Designing a minibinder against MarR

The target is the multiple antibiotic resistance protein MarR from Burkholderiaceae.

Target sequence: MDKTYENRIGYLIADVARLNGRLFDRRAKRIGLTRAQSRVLAYLTWKGEMNQARLAEWLEITPISLTRLLDRMESYGWIERIANDDDRRAFVIRLTDKSREIFPQMLEVGDTVADDGLRGFTPDERDTLVRLLGRVRHNLIDCGGE

Starting binder sequence: ESEREKLLKKLKELIEENVKDEHNKEFLQSLAKKYADNEDKLKYLFVFVKFFGGGGFFFFFFF

Modelled complex:
Amino acid sequence: MDKTYENRIGYLIADVARLNGRLFDRRAKRIGLTRAQSRVLAYLTWKGEMNQARLAEWLEITPISLTRLLDRMESYGWIERIANDDDRRAFVIRLTDKSREIFPQMLEVGDTVADDGLRGFTPDERDTLVRLLGRVRHNLIDCGGE
Amino acid sequence: ESEREKLLKKLKELIEENVKDEHNKEFLQSLAKKYADNEDKLKYLFVFVKFFGGGGFFFFFFF
Repeated sequence: MDKTYENRIGYLIADVARLNGRLFDRRAKRIGLTRAQSRVLAYLTWKGEMNQARLAEWLEITPISLTRLLDRMESYGWIERIANDDDRRAFVIRLTDKSREIFPQMLEVGDTVADDGLRGFTPDERDTLVRLLGRVRHNLIDCGGE
Repeated sequence: ESEREKLLKKLKELIEENVKDEHNKEFLQSLAKKYADNEDKLKYLFVFVKFFGGGGFFFFFFF
């Protein structure tokens, strides 16, 4: 069985994700967001407020990288850091109303990128692709507890 | 029911089932209500919620 690199799903997924992220980042600049900032807003909207260590885990970046990102986001008013009552070294990261106001525009940027990437797909092809990639995601999440 | 009404109903269910932070849940439910008569905007919001609720393909492109 021929197993060339172009037949390996891992290479394809990585390249599509990279291209998608670059296009998103380019378009999000028009609304004053980077891709990294948008991911912070999305995770906090979905998962709720959380401490910095947990947010870094969800984003899969180093704590140092997240600190720099959050410093900029706080200066722009996207998030706020709330001190724990009894532990001043533990901050909870929370969305602001400013970030909620821009959220619909952020979603629209993402939709334009997705629509361009799926240009020419039939509705059935779109549904099938989503379902199959979702199955891959589910299987990989199950392995993550190793 | 129209396709828009079916989409709105499913969106509200996904938000209620999958968004744990009460403040963010209220925000997303209010946004769904605001978009109730605009199918295109409902679709935008649905994509976001579906990503975090079920790992939808569109959110691979979002991130």

All structures and binding effects here are computed predictions, not measurements.

1. The first variant makes K20P, F27Y, F52M and F57Y in the starting binder, which has no reliable pose to read contacts from. When they are introduced, predicted binding improves, and this becomes the baseline. Binder P20 rests on target W46, M52 on target Y43 and W46, and Y57 grazes target E60. Binder Y27 lies against target T45, R100 and F103 and hydrogen-bonds to the R100 backbone. Its new hydroxyl may help fix the pose, though no substitution is tested alone.

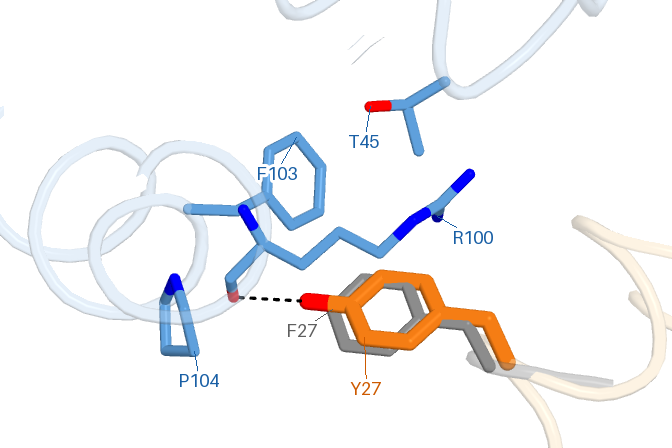
Binder F27Y, with the old side chain gray, the new one orange, and target T45, R100, F103 and P104 blue. These views use one predicted model apiece and draw its polar contacts as dashes; the text goes by what most predictions agree on, which may be fewer bonds.

2. L28Y and Y44R replace a helix 2 leucine grazing target T45 and F103 and a helix 3 tyrosine lying against target L107, E108 and D111. The pair is predicted to weaken binding greatly. No reliable pose remains. Tyrosine may crowd position 28, or arginine may suit target L107 poorly despite the nearby acids.

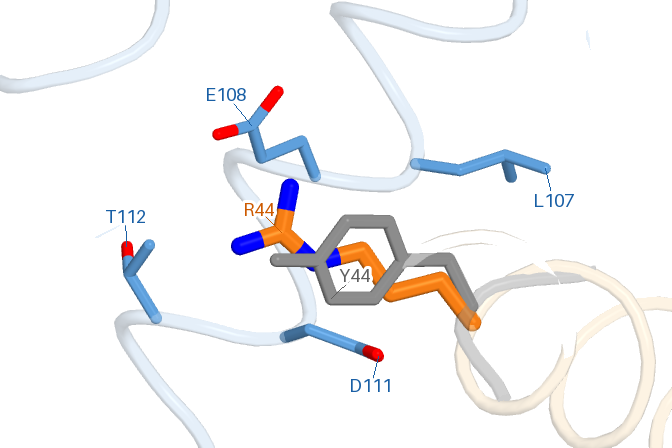
Binder Y44R beside target L107, E108, D111 and T112.

3. V49Y, G53H, G55S and F62I come together. Binder V49 contacts target W46, G53 brushes it, G55 brushes target R137, and F62 rests on target L107. Under this variant, binding is expected to be disfavoured. The pose becomes uncertain, perhaps because larger side chains at 49 and 53 leave the target tryptophan too little room.

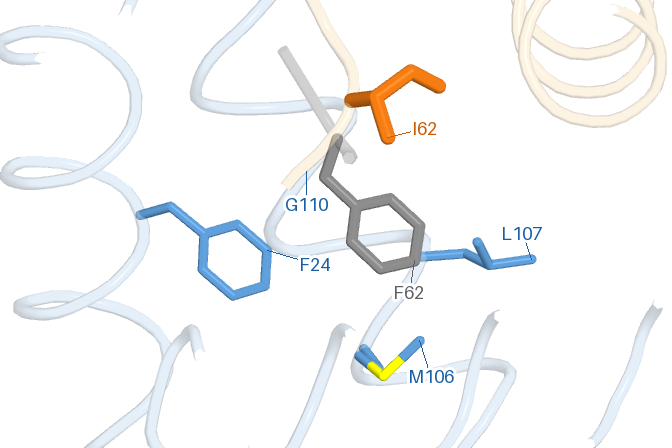
Binder F62I with target F24, M106, L107 and G110.

4. H23E, D40K and K43R change a helix 2 histidine just reaching target R100 and two helix 3 residues without lasting target contacts. They may make the binder more potent, by prediction, and are carried forward. Binder E23 forms a salt bridge with target R100, a plausible source of the gain, since K40 and R43 stay off the interface.

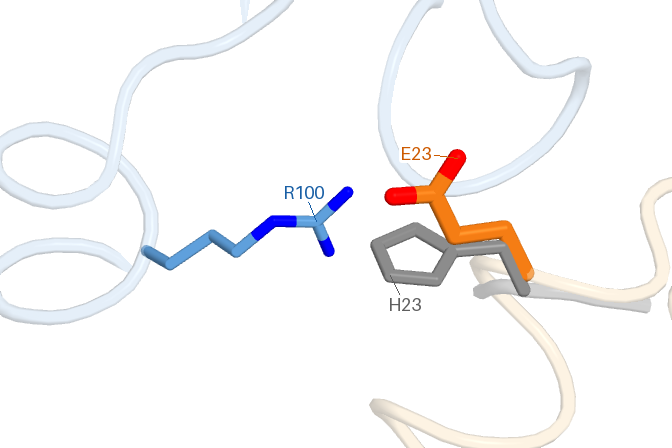
Binder H23E next to target R100.

5. Y35L and F48I remove two binder rings: Y35 rests on target P104, and F48 sits among target A42, T45, W46, F103 and L107. When they enter the baseline, modelled binding declines. Binder L35 loses contact and I48 only skims target L107. New salt bridges from binder K40 and K41 to target D115 and E108 apparently cannot replace the broad aromatic packing.

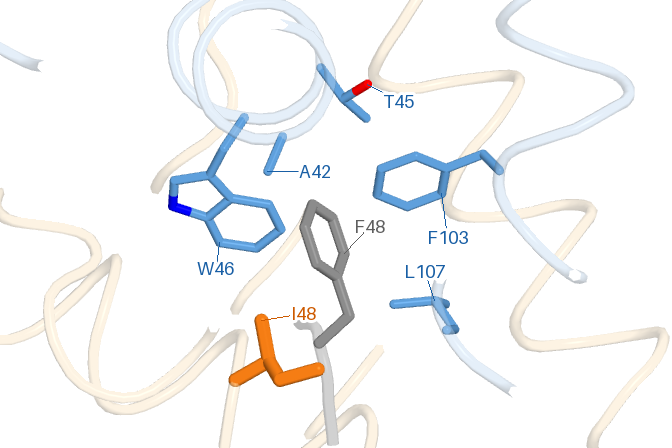
Binder F48I among target A42, T45, W46, F103 and L107.

6. Y57D and F61Y alter the binder's tail, where Y57 now has no stable contact and F61 grazes target N20. They are predicted to leave binding about unchanged and are not kept. Binder D57 approaches the like-charged target E60, and Y61 has no partner, suggesting that these positions contribute little.

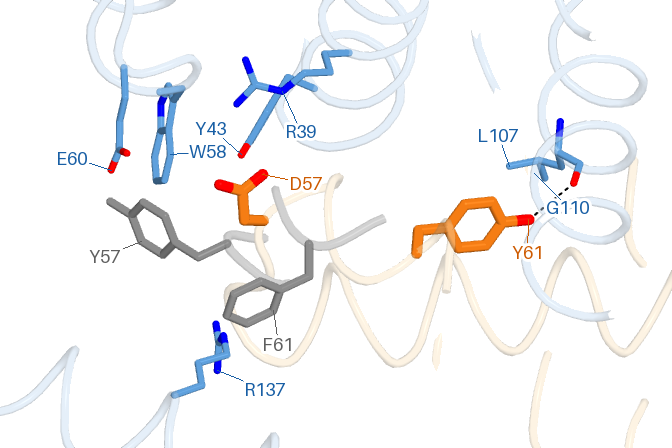
Binder Y57D and F61Y, with target residues including Y43, W58 and E60.

7. Y27M, F51Y and M52F affect binder Y27, on target T45, R100 and F103, the unengaged F51, and M52, on target Y43 and W46. Under this variant, predicted binding is essentially unaffected, and the baseline stays. The pose shifts: binder M27 keeps only target F103, Y51 brushes target V130, and F52 adds target A42. Extra packing may offset the lost hydrogen bond at 27.

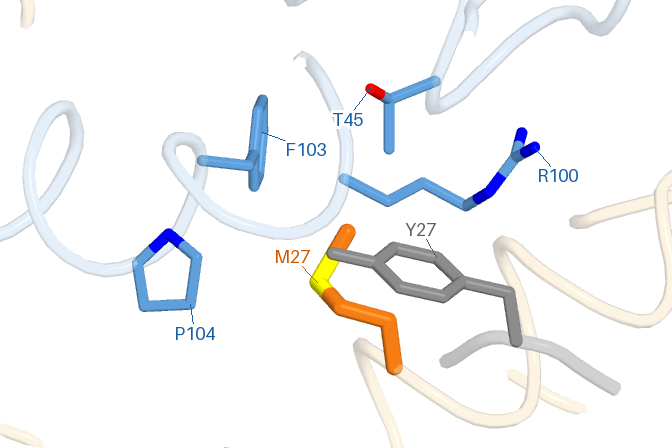
Binder Y27M beside target T45, R100, F103 and P104.

8. M52Q, G53F and G54Q replace the methionine on target Y43 and W46 and glycines skimming target W46 and R137, respectively. They may render the binder less potent, according to the prediction. No dependable pose emerges. Polar glutamine may suit the aromatic patch poorly, or the end of helix 3 may lack room for larger residues.

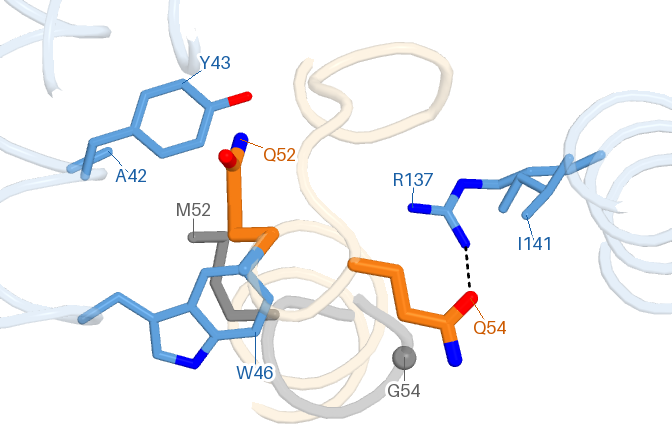
Binder M52Q and G54Q with target A42, Y43, W46, R137 and I141.

9. L28A and F58K change light contacts, from binder L28 to target T45 and F103 and from binder F58 to target R137. When both are introduced, predicted binding falls sharply. The binder cannot be placed reliably, and such slight contacts do not explain so large a loss.

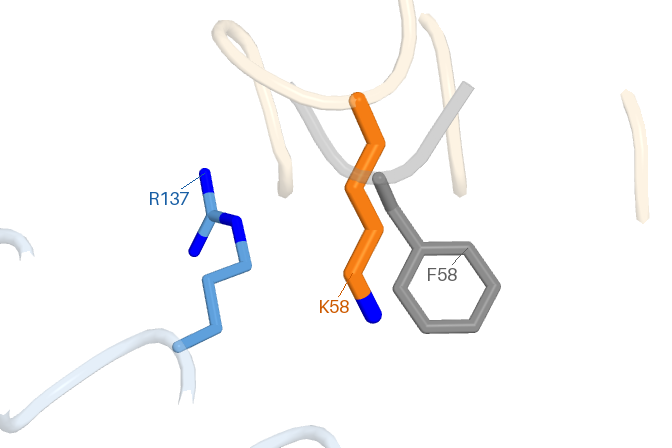
Binder F58K near target R137.

10. N24Q, Y27R, L45R and F59W come next. Binder N24 hydrogen-bonds to target R100 and the backbone of target L44 and T45, while Y27 lies on target T45, R100 and F103. Binder L45 grazes target L107, and F59 is unengaged. The set is predicted to weaken binding. The pose is unresolved, possibly because glutamine disturbs the hydrogen bonds or arginine repels target R100.

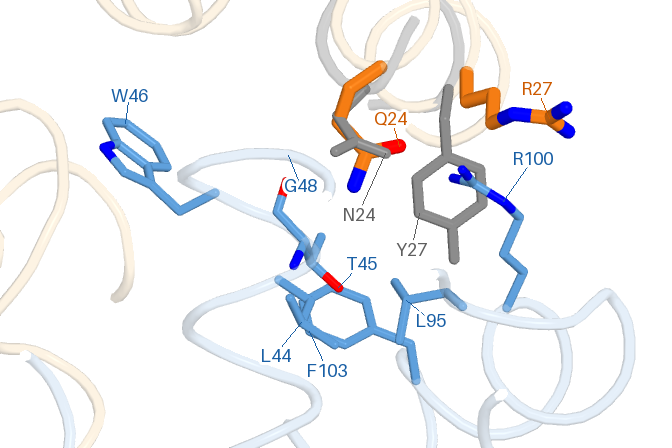
Binder N24Q and Y27R, with target residues including L44, T45, R100 and F103.

11. D21R and F63Y change a loop aspartate on target G48 and the terminal phenylalanine, which contacts target F24, S38, R39 and M106 and hydrogen-bonds through its backbone to target R35. Binding is expected to be largely unaffected, and neither is kept. Binder R21 only brushes target K47, G48 and E49, Y63 brushes target N20, R35 and A114, and N24 loses its bond to target R100. The thinner contacts do not explain the even result.

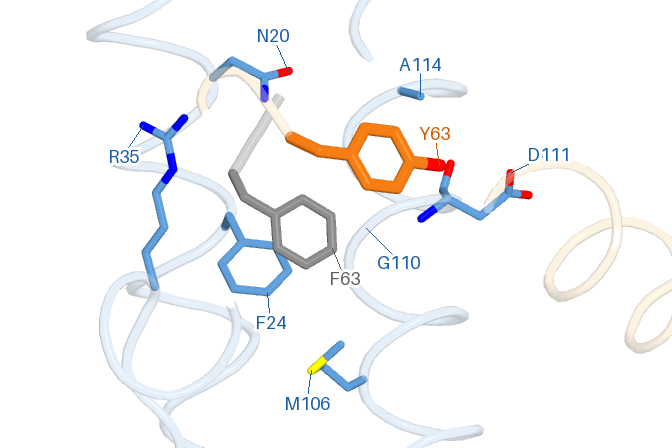
Binder F63Y, with target residues including N20, F24, R35 and M106.

12. N24S, L31M and F61D alter the asparagine bonded to target L44, T45 and R100, a leucine on target F103 and P104, and a phenylalanine skimming target N20. They may leave the binder about equally potent, as modelled, so the baseline stands. Binder S24 retains the bond to the target T45 backbone and M31 keeps the leucine's partners, which may suffice. Binder D61 makes no lasting contact.

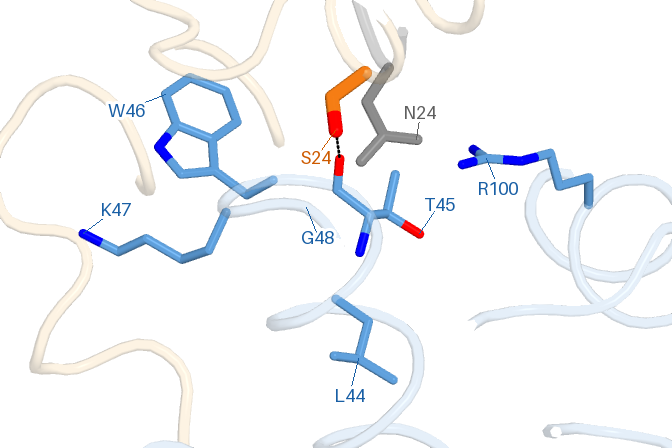
Binder N24S, with target residues including L44, T45 and R100.

13. Y57Q and F62S replace an unengaged tail tyrosine and a phenylalanine now grazing target N20. When they are introduced, predicted binding holds roughly steady, and neither is retained. Binder Q57 hydrogen-bonds to target Y43 and rests on target W58, while the S62 backbone bonds to target N20. Such bonds may gain little over bonds to water.

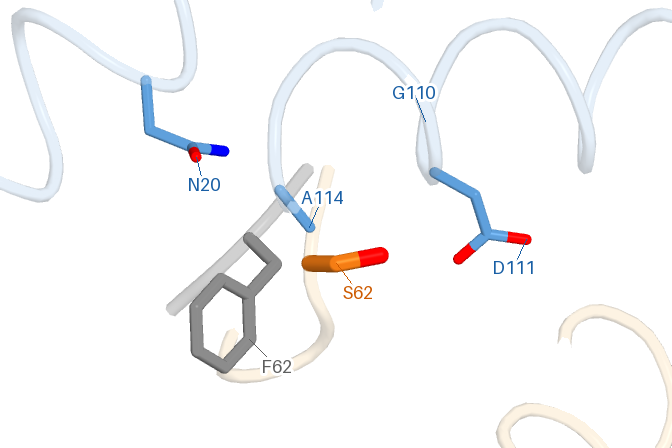
Binder F62S with target N20, G110, D111 and A114.

14. M52F, G55L and Y57F change the methionine on target Y43 and W46, a glycine brushing target R137, and the unengaged tyrosine. They are predicted to weaken binding severely, leaving no trustworthy pose. M52F is tolerated in variant 7, and position 57 accepts other residues, so suspicion falls on G55L, which may restrict the loop's backbone.

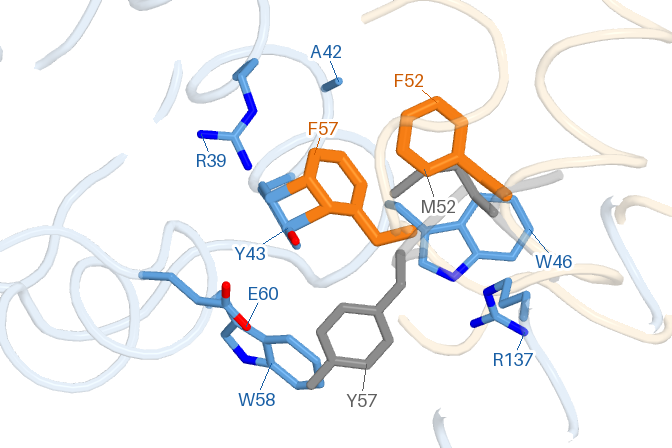
Binder M52F and Y57F, with target residues including Y43, W46, W58 and E60.

15. N24S, V49Y and F60Q affect the asparagine bonded to target L44, T45 and R100, the valine on target W46, and a tail residue without stable contacts. Under this variant, binding is expected to be strongly disfavoured. No clear pose survives. N24S is tolerated in variant 12, whereas V49Y also appears in variant 3, again suggesting crowding at target W46.

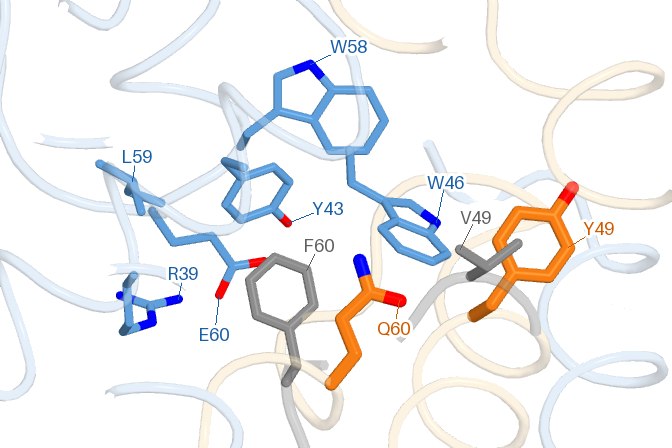
Binder F60Q and V49Y, with target residues including Y43, W46 and W58.

16. Y44I and F46Y lie in helix 3, where binder Y44 contacts target E108 and D111 and F46 has no steady partner. The prediction is that they may render the binder far more potent, and both join the baseline. Binder I44 adds target L107, K41 gains a salt bridge with target E108, and Y46 stays unengaged. The compact isoleucine may fit the target helix better, though an indirect effect of F46Y cannot be excluded.

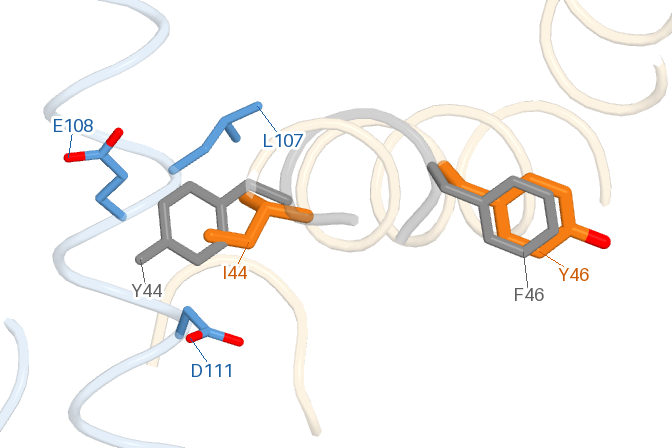
Binder Y44I and F46Y with target L107, E108 and D111.

17. D21Q, V49S, F58K and F61G follow. Binder D21 rests on target G48 and V49 on target W46, while F58 is now unengaged and F61 grazes target Y43. When these enter the baseline, predicted binding improves, and all are kept. In a shifted pose, binder Q21 adds hydrogen bonds to the backbone and side chain of target E49, S49 stays on target W46, K58 meets target W58, and G61 is free. A neutral amide probably suits the target glutamate better than aspartate does, though its share is not isolated.

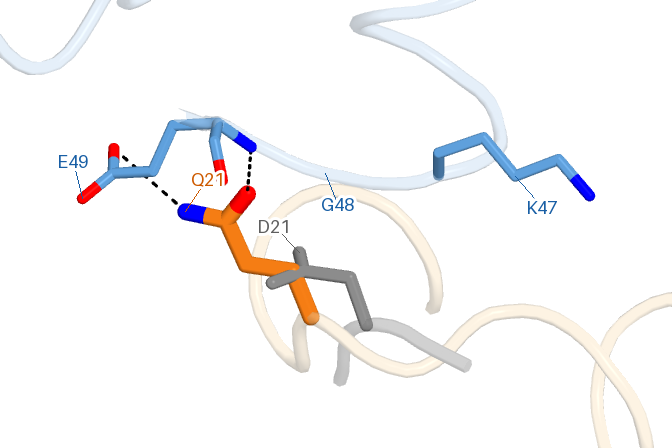
Binder D21Q beside target K47, G48 and E49.

18. S2T, E16S and G53A change two residues off the interface and a glycine skimming target W46. They are predicted to leave binding much the same and are not adopted. Binder A53 still skims that tryptophan, suggesting that a methyl group fits. Binder Q21 loses its side-chain bond to target E49 without evident cost.

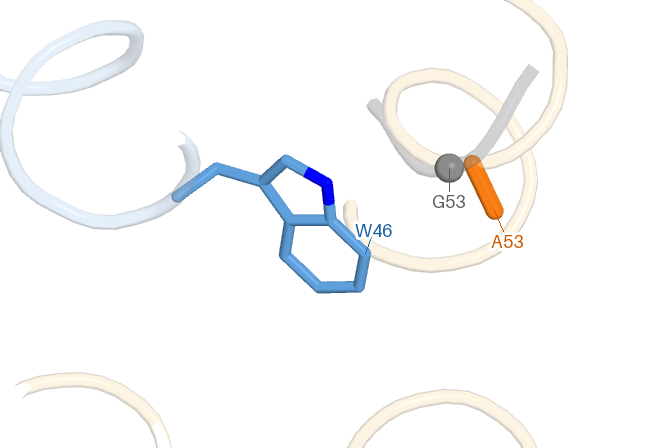
Binder G53A next to target W46.

19. N24E, Y27Q, K41Q and I44L span helices 2 and 3. Binder N24 bonds to target L44, T45 and R100, Y27 engages target R100 and F103, K41 pairs with target E108, and I44 contacts target L107 and D111. Under this variant, modelled binding is heavily disfavoured. The pose is different: binder E24 meets target W46 and R137, Q27 target K47, Q41 target R100, and L44 target T45, R100 and F103. Changing several anchors together probably undoes the earlier arrangement.

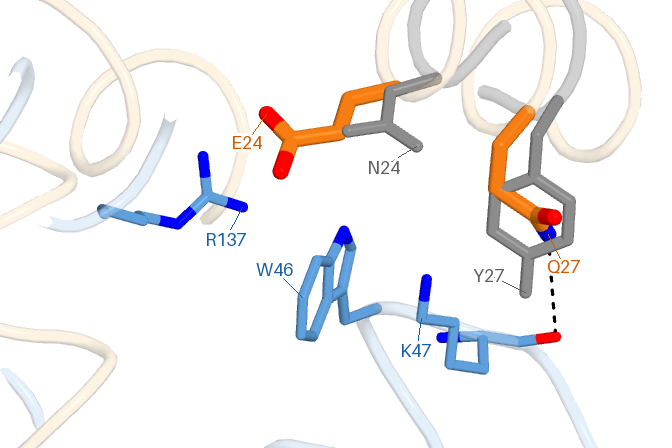
Binder N24E and Y27Q with target W46, K47 and R137.

The best design overall is variant 17, with a confidently modelled interface and far better predicted binding than the start.

Final binder sequence: ESEREKLLKKLKELIEENVPQEENKEYLQSLAKKYADNEKKLRILYVFSKFMGGGGYKFFGFF

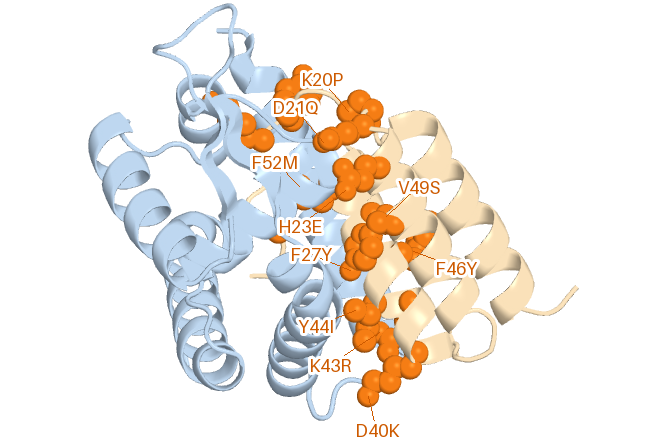
The final complex, with the target pale blue, the binder pale orange, and side chains that differ from the start as orange spheres.

The predictions favour a binder that surrounds target W46 and covers the neighbouring F103 and L107 with nonpolar side chains. On the binder, this means an aromatic F48, a compact I44, leucine at 28, and hydrophobic residues at 31 and 52. Polar contacts border this core: binder N24 bonds to the target L44 and T45 backbone, Y27 and E23 engage target R100, Q21 meets target E49, and K41 pairs with target E108.

The predictions disfavour variants that remove the binder's ring at 48, add bulk at 49 or 53 to 55, replace L28, put arginine at 44, or change 24 and 27 together, although each lesson comes from combined substitutions. Several tail positions, including 57, 61 and 63, appear to tolerate change.